Engineer: A tryptophan in a helix stands out at this site on our target, the bacterial preprotein translocase subunit SecB.

Target sequence: MKISPLQLVHLAFRRVHVAVDVDHMEVAQQDGADAHSMLEGVLIKSEVGVTLLEEDDPRGVPYLVTLRVCIDNVHGEDDRDRRFSPYLIDIEAGGKIVLGKGSERLGDPEDLIAVNGPALLWSAIRDQVANLTARMPLGYAMLPSVNFFDLKKARPAPPIPAPESALAAPVTKRKRASKAATPQP

Starting minibinder: QDITDEELEAKYGPAARQNAELLRAMERQEAQAATNPNIVRYKIEEYPGDPDSDHPYGRLVSRTRPRR

This is the structural model for those sequences.
């Protein structure tokens, strides 16, 4: 086990709203629906915020990351074929995340935070949804598993075929399994 | 009513103060998103259920950072 260079040091929820959409319960009553498939094809709207905090932290560089996950059944023209959800969801979490000193060698700090910060918050929101829906009429709902790789700034990214120099990546040598954790800076 | 962080901690404990500080930071982020270059916002729509689309795992709708 290795400690991540990103540390979530505080988590709070600003909004937790989960309700049944009585107008769309029939969709979820189809045969074969389960906690995951209940939300399959449903439009999920997310908003991520990342703020470089101006305070000092002895552990490293502090960021605020926010994630709002919304299922409101409001569809635009591009979303006309999306399934309606039997549940309305509006949950916003915020986390103070400290990026450890020396983490720059793993990649651009902004990219590290944008990819990994929301993922930590997504797990917390997914758990809230499951817990809050567990005793609702259609049973517990499971948000899909996600990644935030698309939030990285666009750049050419040819994969490095193999790590060949111990001098270039000494930390990877000591933590053999950590090569997967740092496939690249 | 305005309560100071010290009063909040004294009445409800240190966890309540930490929560209030984080919630205020979230409100500040939302209020300053259009003007503060330290703030980046991302809007994302459509998450998994259509493997045949151009965006089978979701779509970044916008990325916004104010200019200095």
């Amino acid at each position: 086990m290795k400690i991540s260079p990103l540390q979530l040091v505080h988590l709070a929820f600003r909004r937790v709203h989960v309700a049944v959409d009585v107008d769309h319960m029939e969709v979820a009553q189809q045969d074969g629906a389960d906690a995951h498939s209940m939300l399959e094809g449903v439009l999920i709207k997310s908003e991520v915020g990342v703020t470089l905090l101006e305070e000092d932290d002895p552990r490293g560089v502090p960021y605020l990351v926010t994630l709002r996950v919304c299922i409101d059944n409001v569809h635009g023209e591009d979303d006309r074929d999306r399934r309606f959800s039997p549940y309305l969801i509006d949950i916003e979490a915020g986390g103070k995340i400290v990026l450890g000193k020396g983490s720059e060698r793993l990649g651009d700090p902004e990219d590290l935070i944008a990819v990994n910060g929301p993922a930590l918050l997504w797990s917390a929101i997914r758990d809230q949804v499951a817990n809050l829906t567990a005793r609702m009429p259609l049973g517990y709902a499971m948000l899909p598993s996600v990644n935030f790789f698309d939030l990285k700034k666009a750049r050419p990214a040819p994969p490095i075929p193999a790590p060949e120099s111990a001098l270039a990546a000494p930390v990877t040598k000591r933590k053999r399994a950590s090569k997967a954790a740092t496939p690249q800076p | 009513q305005d309560i100071t962080d010290e009063e909040l901690e004294a009445k409800y404990g240190p966890a309540a103060r930490q929560n209030a500080e984080l919630l205020r930071a979230m409100e500040r982020q939302e209020a300053q998103a259009a003007t503060n270059p330290n703030i980046v916002r991302y809007k994302i729509e459509e998450y998994p259920g259509d493997p045949d689309s151009d965006h089978p795992y979701g779509r970044l709708v916008s990325r916004t950072r104010p200019r200095r």

Analyst: The binder lays a helix across the target's sheet and pairs its first strand with the sheet's edge. All structures and binding effects here are model predictions, so experiments could disagree.

Engineer: The first round swaps the binder's leucine 22 to valine and glutamine 29 to leucine. In the helix, Leu22 covers target His10, Leu11, Ala12, Gly94 and Gly95, while Gln29 hydrogen-bonds to Thr51 and Thr66.

Analyst: Computed binding goes down. Val22 misses target Leu11 and Gly95, and Leu29 cannot hydrogen-bond to the threonines. Either loss could matter.

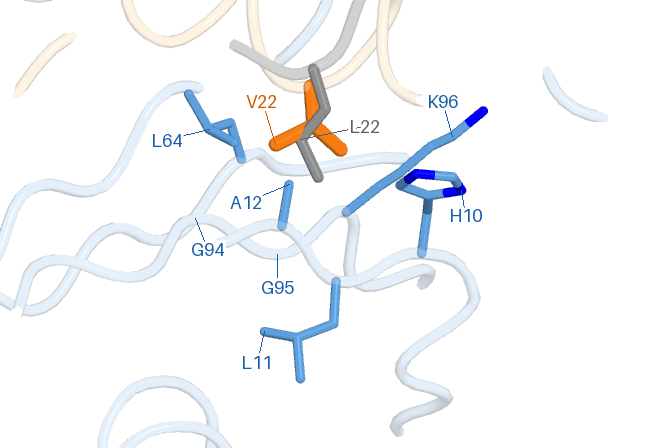
Leucine 22 to valine near target His10, Ala12 and Gly94, with the old side chain gray, the new orange and target residues blue. Only one of the repeated predictions is pictured each time, with dashes for its possible hydrogen bonds; the description keeps to bonds found in a majority of the models.

Engineer: Back on the starting design, what about tyrosine 42 to arginine, lysine 43 to histidine and glutamate 46 to tyrosine? Along the strand, Tyr42 rests against target Val48, Ala114 and Leu151, Lys43 touches Glu47, and Glu46 pairs with Ile44's backbone.

Analyst: These are predicted to diminish binding sharply. The binder shifts, losing backbone bonds to target Ile44, Val48 and Leu52. Arginine's charge may suit the tyrosine's greasy surroundings poorly.

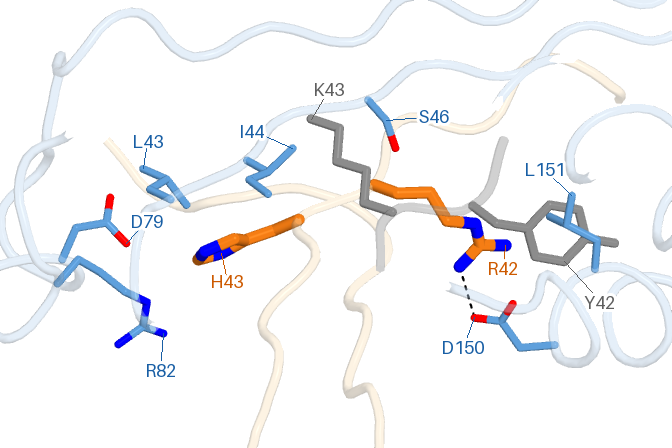
Tyrosine 42 to arginine and lysine 43 to histidine near target Ser46 and Leu151, with the old binder overlaid on the new pose.

Engineer: And isoleucine 39 to threonine with arginine 41 to valine? Ile39 touches target Thr51, and Arg41 forms a salt bridge with Glu47.

Analyst: Computed binding holds steady. Thr39 hydrogen-bonds to target Thr51 and Val41 still touches Glu47, so that bridge looks dispensable.

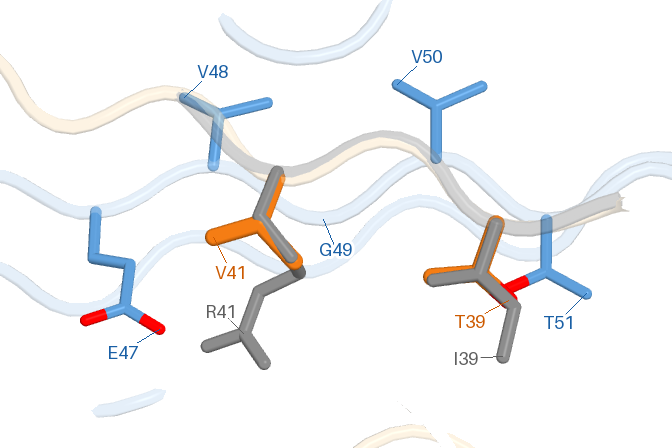
Arginine 41 to valine and isoleucine 39 to threonine beside target Glu47 and Thr51.

Engineer: Next come glutamate 27 to alanine and valine 40 to proline. Glu27 grazes target Arg14, and Val40 pairs with Val50's backbone.

Analyst: Computed binding goes down steeply, and no reliable placement emerges. Proline lacks a backbone NH, so it probably disrupts the strand pairing.

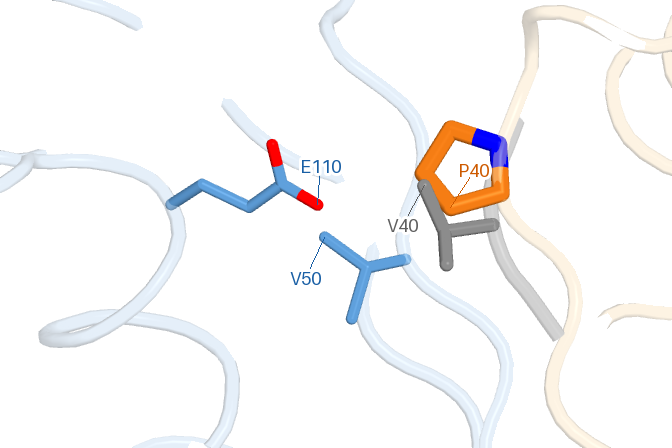
Valine 40 to proline near target Val50 and Glu110, overlaid on the earlier pose.

Engineer: How about glutamate 30 to proline, arginine 41 to methionine and glutamate 46 to phenylalanine? Glu30 bridges to target Arg14, Arg41 to Glu47, and Glu46 bonds through its backbone.

Analyst: Predicted binding is essentially unchanged. Both bridges vanish, Met41 touches target Gly49, and Phe46 reaches Ile44, Trp122, Pro144 and Val146. Gains and losses may cancel.

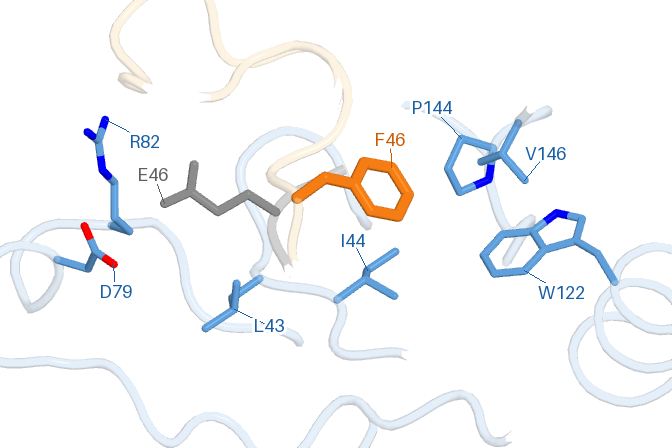
Glutamate 46 to phenylalanine among target Ile44, Trp122, Pro144 and Val146.

Engineer: Take glutamate 27 to asparagine and tyrosine 42 to histidine. Glu27 hardly reaches target Arg14, while Tyr42 has its nonpolar patch.

Analyst: The pair is predicted to diminish binding. Asn27 hydrogen-bonds to target Arg14, but His42, though still paired with Val48's backbone, loses packing against Val48 and Ala114. The smaller, more polar ring likely fits less well.

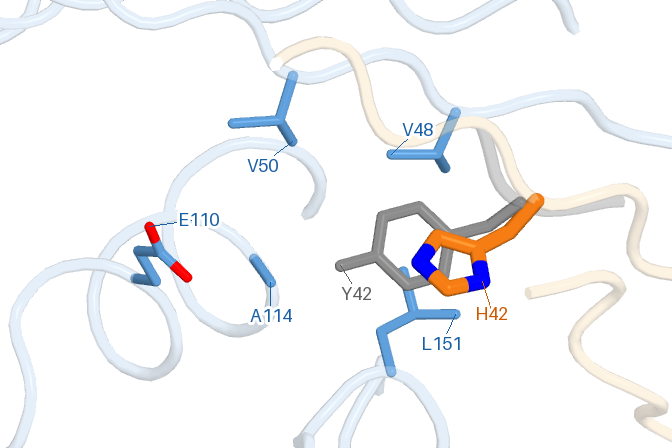
Tyrosine 42 to histidine near target Val48, Ala114 and Leu151.

Engineer: What of alanine 25 to lysine, lysine 43 to arginine and arginine 63 to glutamine? Ala25 brushes target Leu64, Lys43 touches Glu47, and Arg63, on the second strand, bridges to Glu110 beside the like-charged Lys153.

Analyst: Computed binding stays level. Lys25 bridges to target Glu55 and Arg43 to Glu47, while Gln63 holds no lasting contact. Perhaps these exposed charges contribute little.

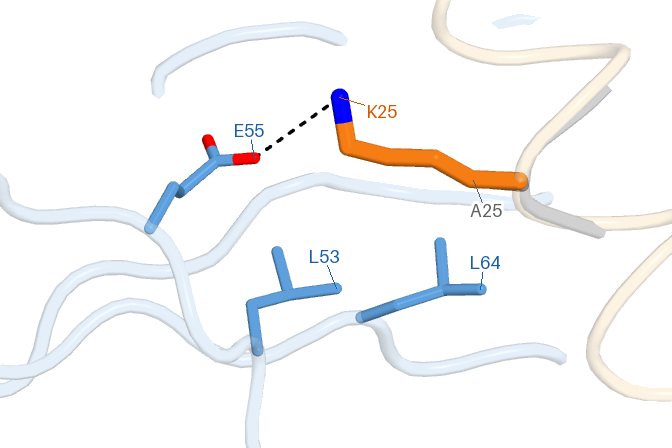
Alanine 25 to lysine near target Leu53, Glu55 and Leu64.

Engineer: Now glutamate 27 to arginine and asparagine 38 to arginine. Glu27 skims target Arg14, and the loop residue Asn38 bonds to Glu54 and Leu52's backbone.

Analyst: No real change in binding is predicted. Arg27 remains marginal, and Arg38 keeps the backbone pairing while bridging to target Glu54, apparently an even trade.

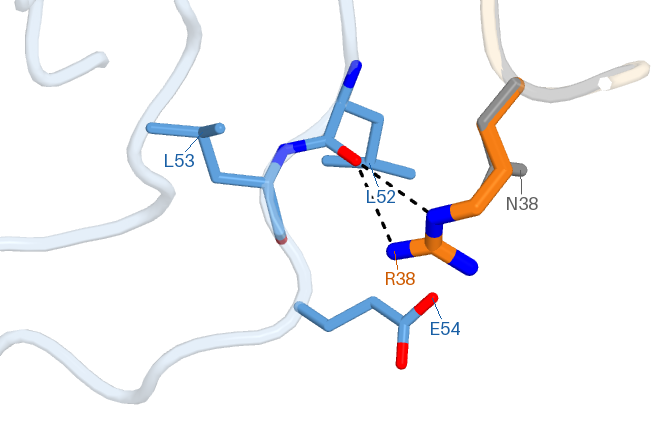
Asparagine 38 to arginine beside target Leu52 and Glu54.

Engineer: Suppose glutamine 29 to leucine comes with tyrosine 42 to histidine. The originals contact the target's two threonines and its Val48 patch, respectively.

Analyst: Computed binding goes far down, with no dependable docking arrangement. Both swaps appeared in earlier setbacks, and together they plausibly loosen helix and strand at once.

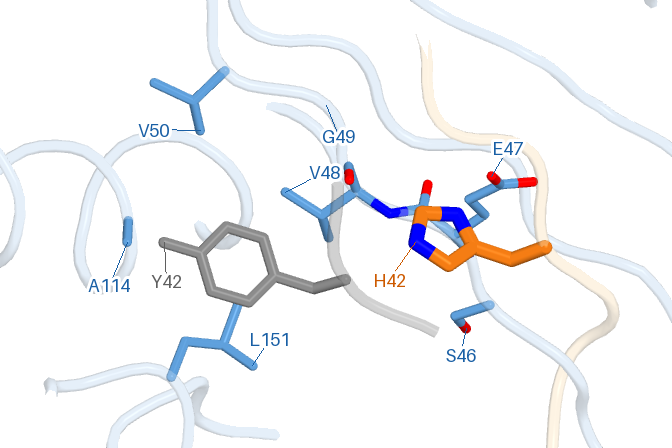
Tyrosine 42 to histidine near target Val48 and Leu151, overlaid on the earlier pose.

Engineer: Then glutamate 46 to phenylalanine with proline 48 to leucine? Glu46 pairs with target Ile44's backbone, and Pro48 touches Pro144.

Analyst: This is predicted to boost binding, and it becomes the working design. Phe46 nestles against target Trp122, Val146 and Phe148. Leu48 touches His36, Glu40 and Pro144 and adds a backbone bond to Gly41. Hydrophobic burial and longer strand pairing could both help, though neither swap is isolated.

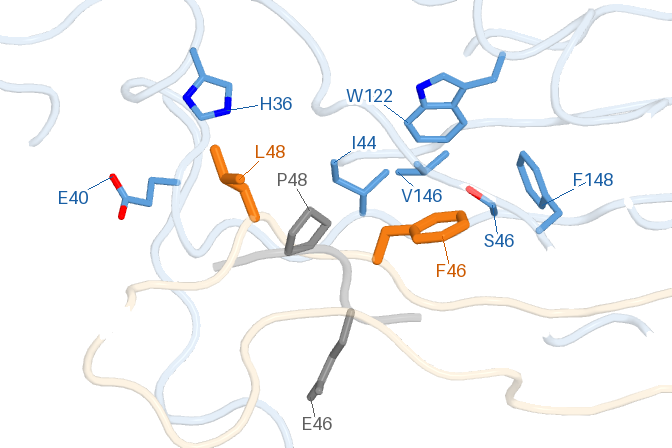
Glutamate 46 to phenylalanine and proline 48 to leucine near target Glu40, Trp122 and Phe148.

Engineer: From there, consider glutamate 30 to aspartate, arginine 41 to methionine and leucine 48 to alanine. The first two bridge to target Arg14 and Glu47, and Leu48 has those new contacts.

Analyst: Computed binding barely moves. Asp30 keeps its bridge, Met41 touches target Gly49, and Ala48 bonds to the backbones of Gly41 and Val42. At position 48, an available backbone NH may count for more than bulk.

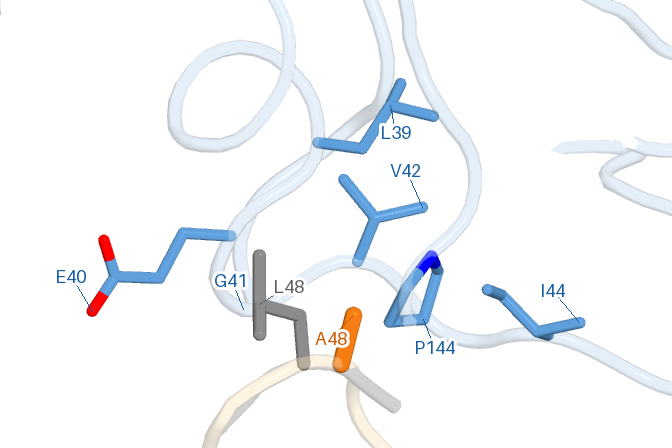
Leucine 48 to alanine near target Gly41, Val42 and Pro144, with the old binder overlaid on the new pose.

Engineer: What happens with glutamine 29 to tyrosine and valine 40 to tryptophan? Gln29 bonds to target Thr51 and Thr66, and Val40 to Val50's backbone.

Analyst: They are predicted to diminish binding greatly. Trp40 stays paired and reaches target Glu110, but Tyr29 loses both threonine bonds, and the binder's Leu23 lifts off Ala12 and Arg14. The added bulk may unseat the helix.

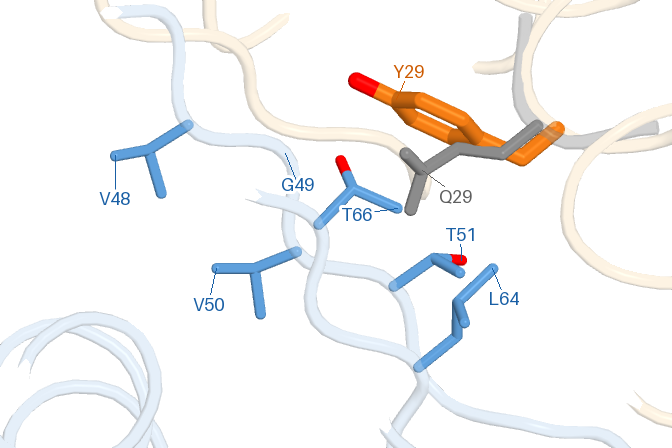
Glutamine 29 to tyrosine near target Thr51, Leu64 and Thr66.

Engineer: And leucine 22 to tyrosine with asparagine 38 to phenylalanine? Leu22 covers target Ala12 and the glycine pair, while Asn38 bonds to Leu52 and Glu54.

Analyst: Computed binding goes down heavily. Tyr22 touches only target His10 and Lys96, and Phe38 loses the Glu54 bond. With valine also covering less, leucine seems the right size for this shallow spot.

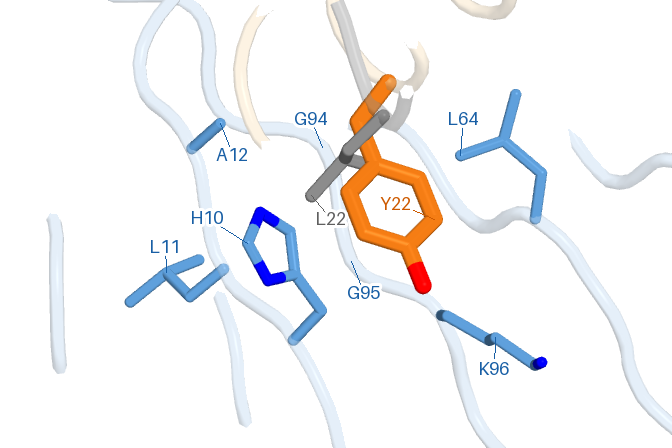
Leucine 22 to tyrosine near target His10, Gly94 and Lys96.

Engineer: Next are alanine 25 to glutamine and glutamate 30 to serine. Ala25 scarcely meets target Leu64, and Glu30 bridges to Arg14.

Analyst: Predicted binding is about the same. Gln25 touches target Leu53 and bonds to Glu55, while Ser30 bonds to Arg14, suggesting that position 30 needs no charge.

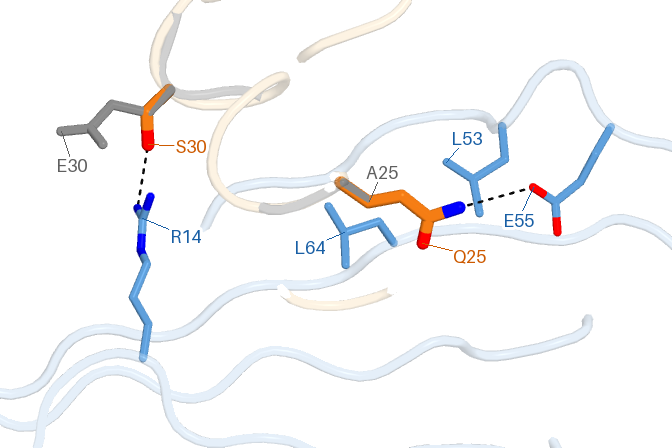
Alanine 25 to glutamine and glutamate 30 to serine near target Glu55 and Arg14.

Engineer: How do glutamate 30 to tryptophan, valine 40 to asparagine and lysine 43 to histidine fare? The old residues contact target Arg14, Val50 and Glu47, respectively.

Analyst: Computed binding goes down drastically, leaving no trustworthy pose to explain it. All three Val40 replacements accompany large losses, hinting that its compact, strand-favoring shape matters, but none comes alone.

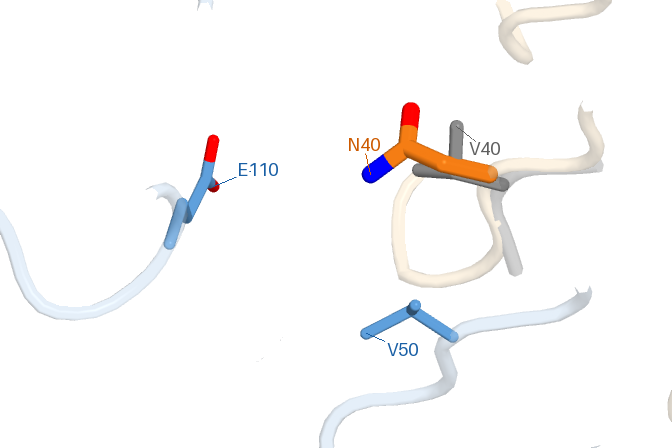
Valine 40 to asparagine near target Val50 and Glu110.

Engineer: Consider arginine 41 to tryptophan, glycine 49 to aspartate and arginine 65 to leucine. The arginines bridge to target Glu47 and Glu110, and Gly49 grazes Glu40.

Analyst: That set is predicted to diminish binding. Trp41 spreads over target Glu47, Val48 and Gly49, Asp49 stays peripheral, and Leu65 loses contact. The binder's Asn38 also unpairs from target Leu52, so the strand may be fraying, but the responsible swap is unclear.

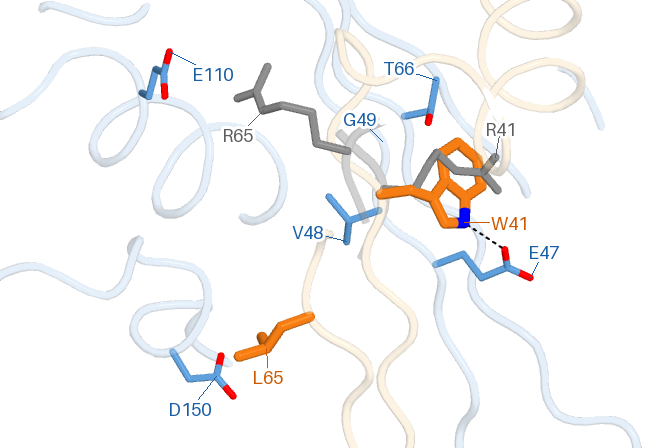
Arginine 41 to tryptophan and arginine 65 to leucine near target Glu47 and Glu110.

Engineer: What about leucine 48 to valine, aspartate 50 to asparagine and arginine 63 to lysine? Leu48 bonds to target Gly41, Asp50 brushes Glu40, and Arg63 sits between Glu110 and Lys153.

Analyst: Computed binding shows no clear change. Val48 pairs with target Gly41 and Val42, again consistent with the backbone mattering most. Asn50 and Lys63 make only glancing contact.

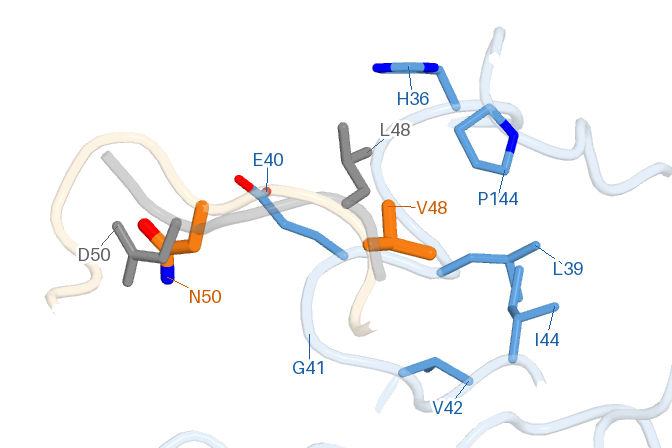
Leucine 48 to valine and aspartate 50 to asparagine near target Glu40, Gly41 and Val42.

Engineer: And lysine 43 to serine, histidine 55 to aspartate and arginine 63 to leucine? Lys43 touches target Glu47, His55 has no stable partner, and Arg63 bridges to Glu110 beside Lys153.

Analyst: Computed binding goes up, making this the working design. Ser43 hydrogen-bonds to target Glu47, Asp55 stays clear, and Leu63 settles against Asp150 and Leu151. Glutamine and lysine at 63 came with no gain, so nonpolar packing may help more than escaping Lys153, though credit remains shared.

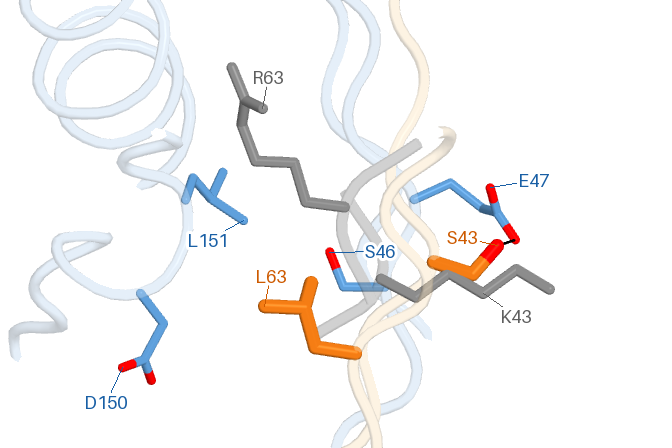
Arginine 63 to leucine and lysine 43 to serine near target Leu151 and Glu47, with the old binder overlaid on the new pose.

Engineer: Which design comes out best overall?

Analyst: That one, carrying Ser43, Phe46, Leu48, Asp55 and Leu63. It is predicted to bind far better than the start, with a confidently modelled interface.

Final sequence: QDITDEELEAKYGPAARQNAELLRAMERQEAQAATNPNIVRYSIEFYLGDPDSDDPYGRLVSLTRPRR

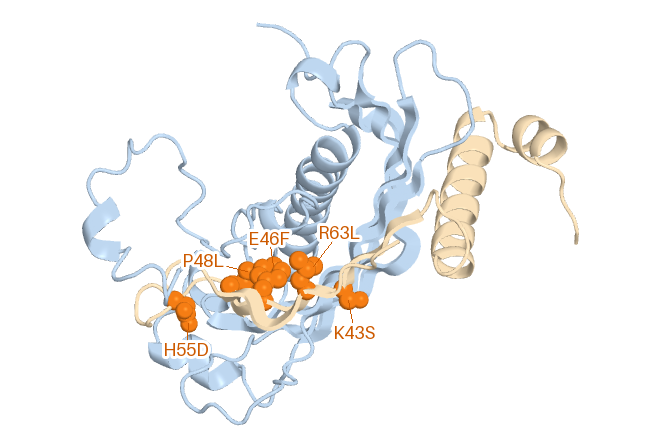
The whole final complex, with the target pale blue, the binder pale orange and changed side chains as orange spheres.

Engineer: So what does this target want from a binder?

Analyst: The predictions favor long backbone pairing, from binder position 38 through 49, against target residues Leu52 back to Gly41. Along it they favor valine at 40, tyrosine at 42 against target Val48 and Leu151, phenylalanine at 46 against Trp122, and a free backbone NH at 48, where leucine, valine and alanine all serve. Leucine at 63 adds packing on target Leu151.

On the binder's helix, they favor Leu22 over the target's glycines and Gln29 bonding to its threonines. Met26 also packs broadly, though it is never varied. Positions 25, 30, 39 and 41 accept several side chains, and extra salt bridges bring no evident gain.

Since swaps come in groups, the cautions are inferences: avoid proline within the paired strand, bulky rings at 22, 29 or 40, and charged or smaller polar replacements for Tyr42.